Interviewer: A cysteine sits on a strand of the target, a transport-associated OB type 1 domain-containing protein from Helicobacter. How does a nanobody meet it?

The target sequence: MNQLKAQIISLQESENILFIKMSAQDYCFSAVGLGGDYVLWEQVDLCFKESDVMLAHPKSAGLISARNKFLSPILHIEHNGVLARVEFDVLETKVCALITYEALRELQVEQHDKFYWFVKSSDLIVQKRA

The starting nanobody: QVQLQESGGGLVQPGGSLRLSCAASGSLSSFYMIGWYRQAPGKQRELVAAIFERAGEEYADSVKGRFTISRDNAKNTVYLQMNSLKPEDTAVYYCTALRRDDNRFYWGQGTQVTVSS

Designer: Numbering each chain sequentially, it is C28. The binder's CDR3 loop rests L98 and F105 against it and forms a backbone hydrogen bond to it through N103. Each swap's effect is inferred from predicted structures, so structures and outcomes alike are computed, not measured.

Interviewer: Take the binder swaps R54T and R104G. R54 in CDR2 has no steady contact, while R104 in CDR3 lies against the target's D26 and Y27.

Designer: The mutant ranks far lower, with no reliable binding pose. Glycine may remove packing and loosen CDR3, though the swaps can't be separated.

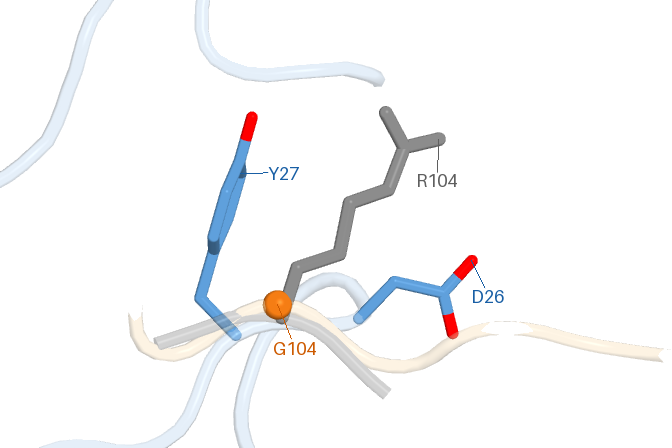
R104G beside target D26 and Y27, with the old side chain gray, the new one orange and target residues blue. Each close-up shows one of several predicted models, with close polar atoms joined by dashes; the text counts only contacts that most of the models share.

Interviewer: What about Y32L with R54D? Y32, in CDR1, grazes the target's K21.

Designer: The rank is about level. Neither new residue makes a steady contact, so the starting design remains the current lead.

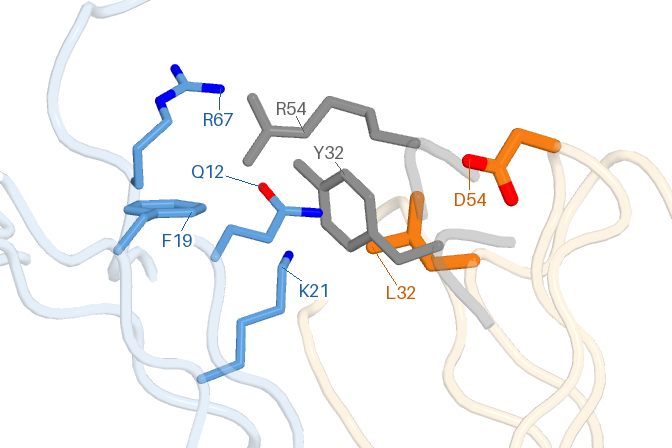
Y32L and R54D with target Q12, F19, K21 and R67.

Interviewer: And Y32I with D101I, where D101 in CDR3 has no steady partner?

Designer: This ranks higher and becomes the current lead. Neither isoleucine holds on to the target, so the contacts don't explain the gain.

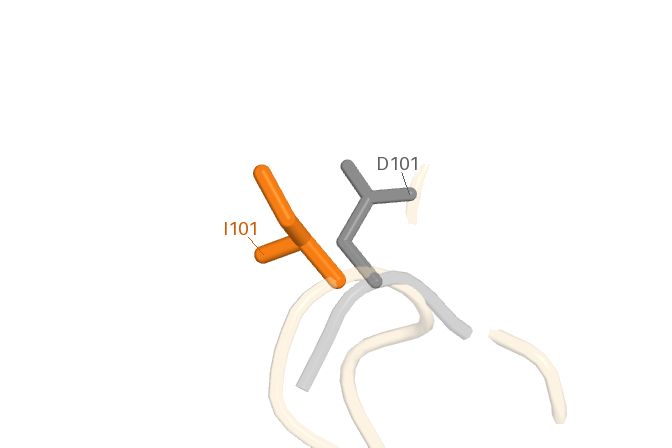
D101I, with no target residue close enough to draw.

Interviewer: Suppose R104P alone replaces the arginine lying on target D26 and Y27.

Designer: It ranks far lower, and no dependable pose emerges. Proline probably sacrifices that packing and constrains the backbone just where binder N103 and F105 hydrogen-bond to the target strand.

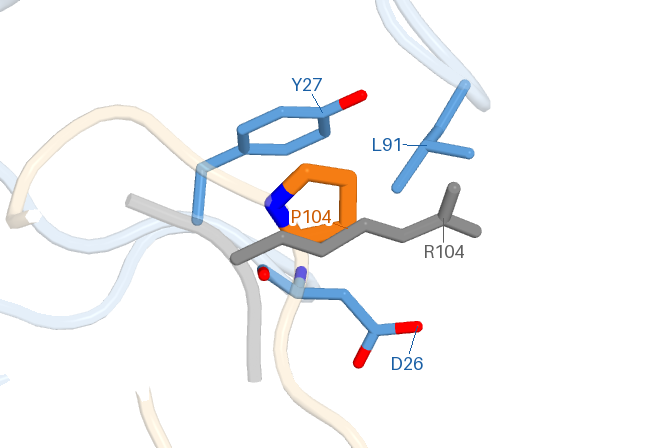
R104P laid onto the earlier design's pose, with target D26, Y27 and L91.

Interviewer: How does F52W with R54D fare? F52, in CDR2, rests on target S10, and R54 has no partner.

Designer: The modelled interaction gets stronger, and both swaps stay. W52 spans target I9, S10 and K21, although binder F105 leaves I9. D54 has no steady contact, so the broader ring is the likelier cause, though it isn't isolated.

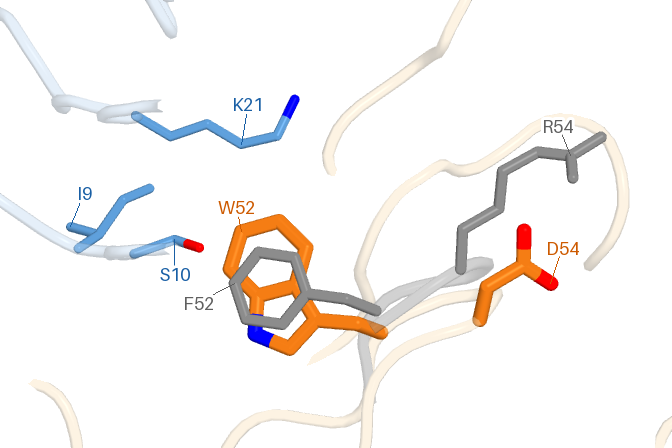
F52W and R54D with target I9, S10 and K21.

Interviewer: L98V shortens a CDR3 side chain that sits against target C28.

Designer: That mutant ranks higher and takes over as the current lead. V98 still meets C28, and binder W52 now reaches it too. Binder E53 and D54 gain salt bridges to target R67 and K21, respectively. The smaller side chain may let CDR2 settle closer.

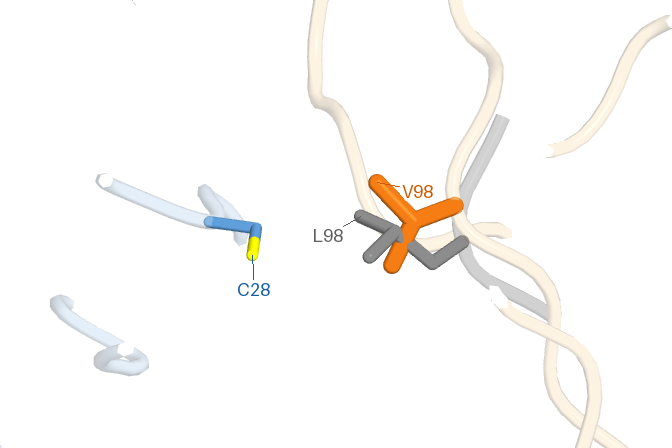
L98V beside target C28.

Interviewer: Consider W52F with F105M. W52 covers target I9, S10, K21 and C28. F105 covers S23, D26, Y27 and C28, with a backbone bond to D26.

Designer: The modelled interaction gets much weaker. F52 keeps only S10 and K21, M105 loses C28, and the D54 salt bridge goes. Both swaps pull away from the cysteine, so either may contribute.

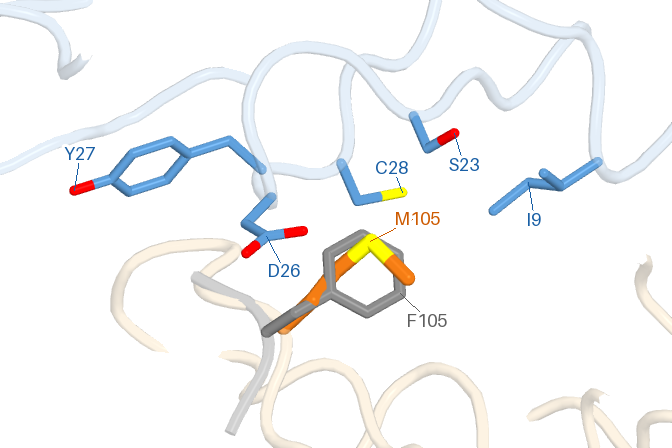
F105M with target I9, S23, D26, Y27 and C28.

Interviewer: What of E53V with D102S? E53 pairs with target R67, while D102 in CDR3 brushes Y27, K69, F70 and L71.

Designer: It ranks lower. Valine can't form the salt bridge, and serine makes only faint contacts. The lost charge pair is a plausible cause, but unproven.

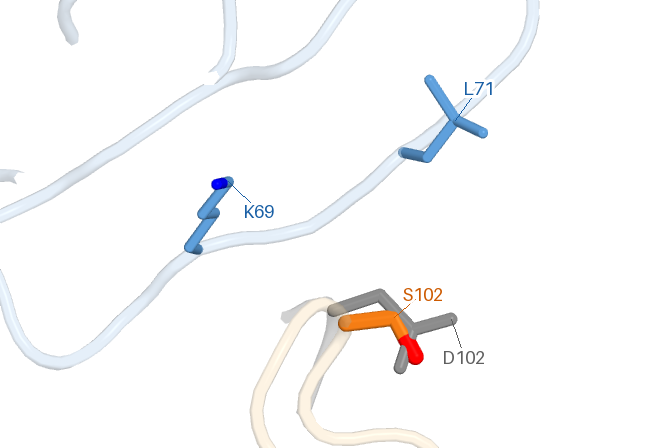
D102S near target K69 and L71.

Interviewer: Take A55S with Y59L, both in CDR2. A55 sits against target Q12, and Y59 skims W41.

Designer: Little changes, and the current lead stands. S55 keeps Q12, while L59 loses a touch that apparently matters little.

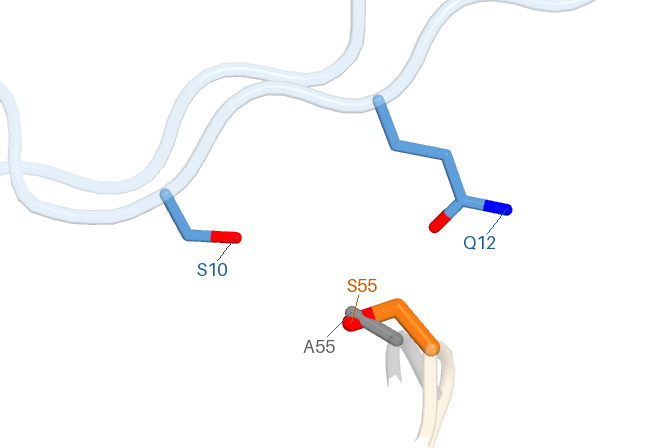
A55S with target S10 and Q12.

Interviewer: And F105L by itself, replacing the ring over target S23, D26, Y27 and C28?

Designer: The mutant ranks far lower. Leucine keeps the backbone bond but stops packing against D26 and C28, and the E53 salt bridge disappears. A flat ring seems to fill this spot in a way a branched chain can't.

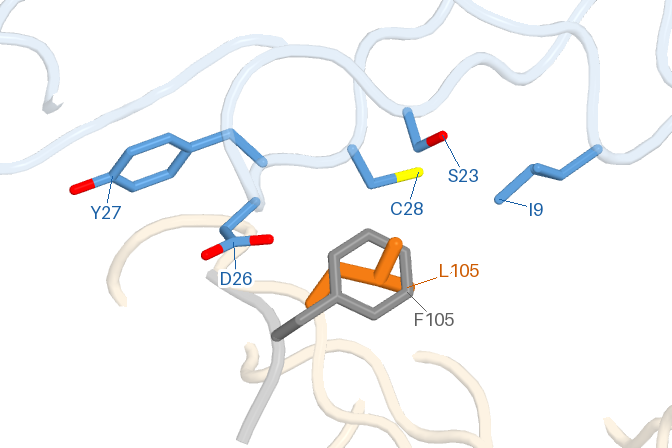
F105L with target I9, S23, D26, Y27 and C28.

Interviewer: E53Q with D102Y changes the partner of target R67 and the aspartate hovering near K69.

Designer: The modelled interaction gets weaker. Y102 gains packing on target L71 and Y116, but Q53 has no steady contact. Both mutants that remove the charge at 53 rank lower, though both also change 102.

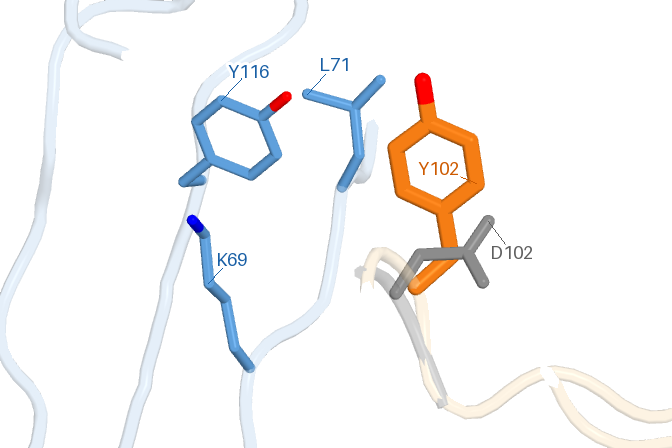
D102Y with target K69, L71 and Y116.

Interviewer: How about D54I with I101V? D54 bridges to target K21, and I101 now lightly touches K69 and Y116.

Designer: The rank holds roughly steady, so neither swap is kept. I54 only brushes target Q12, and V101 keeps the same light contacts. The D54 and E53 salt bridges both vanish, which cautions against calling either essential.

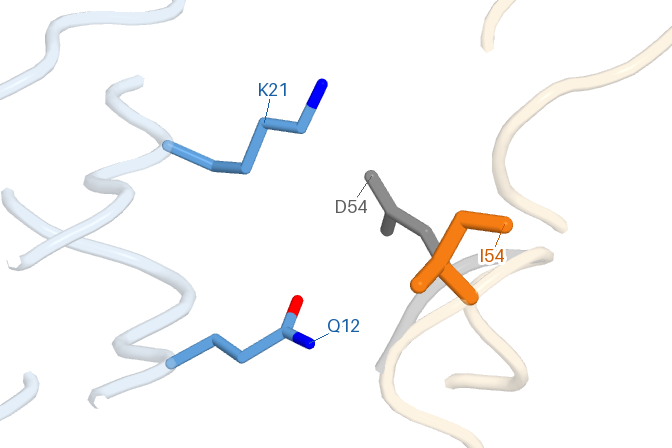
D54I with target Q12 and K21.

Interviewer: D54N with D102N turns two acids into amides, one paired with target K21 and one near K69.

Designer: The modelled interaction is essentially unchanged. N54 loses K21, and N102 stays peripheral. Neither charge seems necessary.

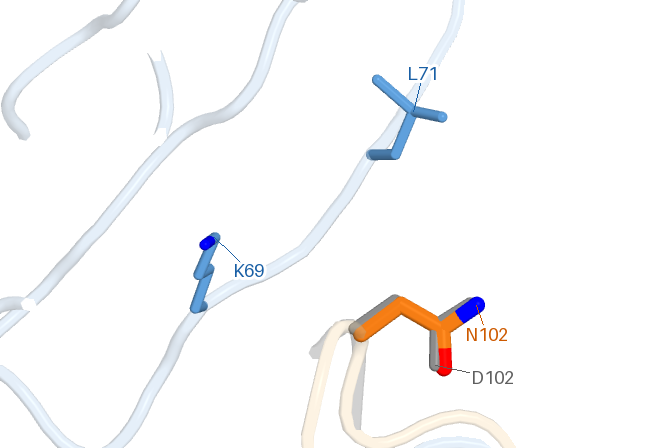
D102N near target K69 and L71.

Interviewer: Then I32L with V98A? I32 grazes target R67, and V98 presses on C28.

Designer: That ranks lower. L32 has no steady contact, and A98 scarcely reaches C28. Since valine improves on leucine at 98, I suspect a preferred size that alanine undershoots, though I32L may contribute.

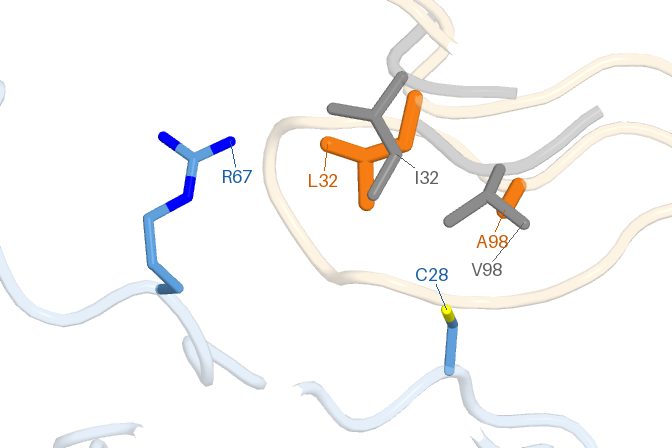
V98A and I32L with target C28 and R67.

Interviewer: Consider N103D with R104P. N103 hydrogen-bonds to the backbones of target C28, R67 and K69 and rests on F70. R104 lies against Y27.

Designer: It ranks far lower, without a trustworthy pose. Aspartate lacks asparagine's side-chain hydrogen-bond donor, but R104P does similar damage alone, so the effect of N103D is unknown.

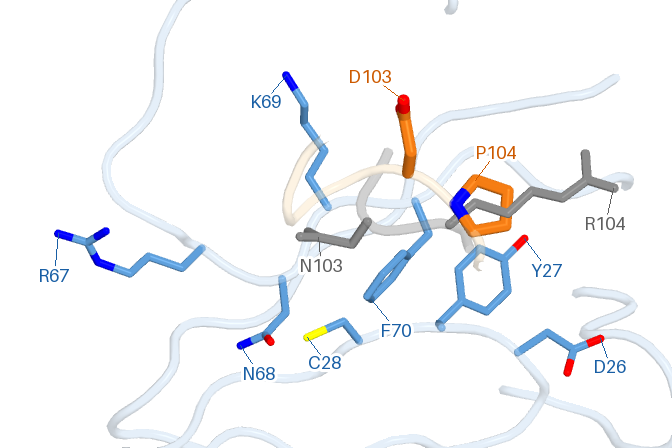
N103D and R104P with target D26 to C28 and R67 to F70.

Interviewer: What happens with Y59S and I101M? Y59 skims target W41, and I101 skims K69 and Y116.

Designer: The mutant ranks about even with the current lead, which stays. The same faint contacts persist, suggesting tolerant positions on the rim.

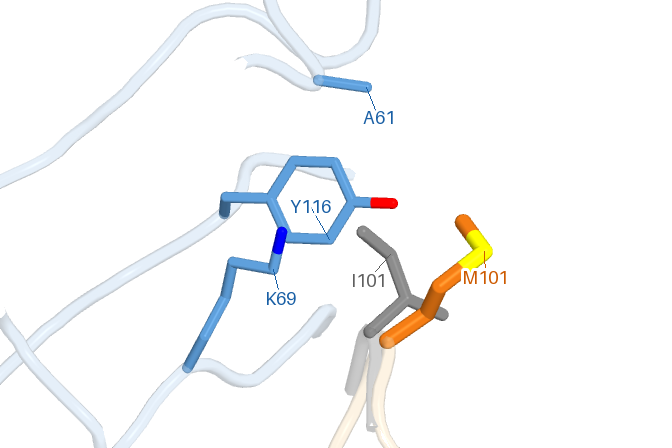
I101M with target A61, K69 and Y116.

Interviewer: And I32V with E58T? I32 brushes target R67, while E58 in CDR2 lies against S10 and hydrogen-bonds to it.

Designer: The modelled interaction gets stronger, making this the current lead. T58 bonds to the backbone of target I9 and nestles against L40 and W41, while V32 just grazes K21. Binder R104 gains a salt bridge to target D26, though D54 loses its bridge and A55 leaves Q12. Threonine's hydroxyl and methyl plausibly suit this partly greasy patch, but the swaps share the credit.

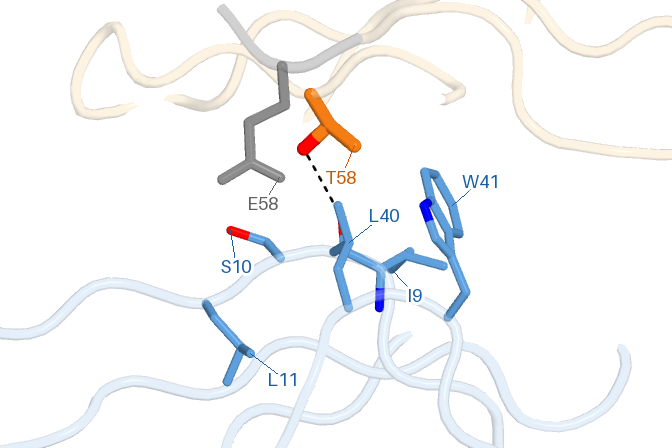
E58T with target I9, S10, L11, L40 and W41.

Interviewer: Take Y59F with F105W. Y59 grazes target L40 and W41, and F105 still covers S23 and D26 through C28.

Designer: It ranks lower. F59 still brushes W41. W105 reaches I9 and adds a bond to Y27's backbone, but leaves S23. Binder T58 loses target L40, and binder W107 loses a hydrogen bond to D26. Position 59 tolerates other swaps, so the bulkier ring may be displacing its neighbours.

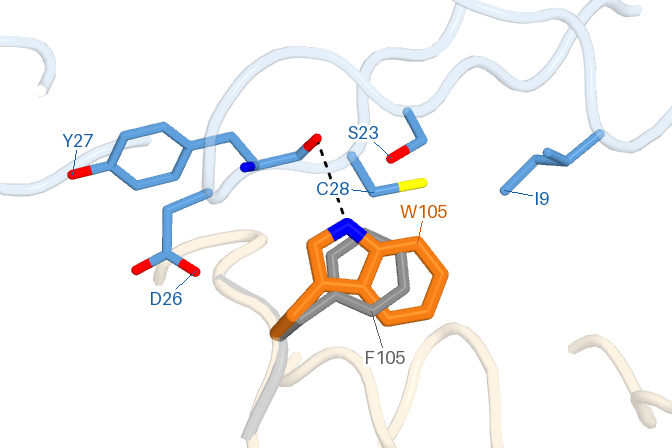
F105W with target I9, S23, D26, Y27 and C28.

Interviewer: Which design comes out best overall?

Designer: The one carrying Y32V, F52W, R54D, E58T, L98V and D101I. It ranks far higher than the start, with a confidently predicted interface, though real binding is unknown.

Its sequence: QVQLQESGGGLVQPGGSLRLSCAASGSLSSFVMIGWYRQAPGKQRELVAAIWEDAGETYADSVKGRFTISRDNAKNTVYLQMNSLKPEDTAVYYCTAVRRIDNRFYWGQGTQVTVSS

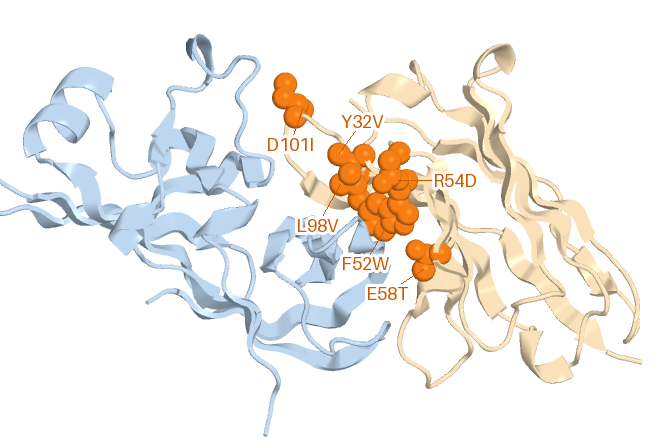
The final complex, with the target pale blue, the binder pale orange and side chains that differ from the start as orange spheres.

Interviewer: So what does this target want from a binder?

Designer: The predictions favor a CDR3 laid along target D26 to C28, held by backbone bonds from binder N103 and F105, with R104 against D26 and Y27. Around C28, fit seems to count more than bulk: phenylalanine at binder position 105, valine at 98 and probably tryptophan at 52.

More tentatively, they favor threonine at 58, facing target I9, L40 and W41, and glutamate at 53, opposite R67. Binder positions 54, 55, 59 and 101 look permissive. Avoid proline at 104 and leucine at 105, and be wary of glycine at 104, methionine or tryptophan at 105, and alanine at 98.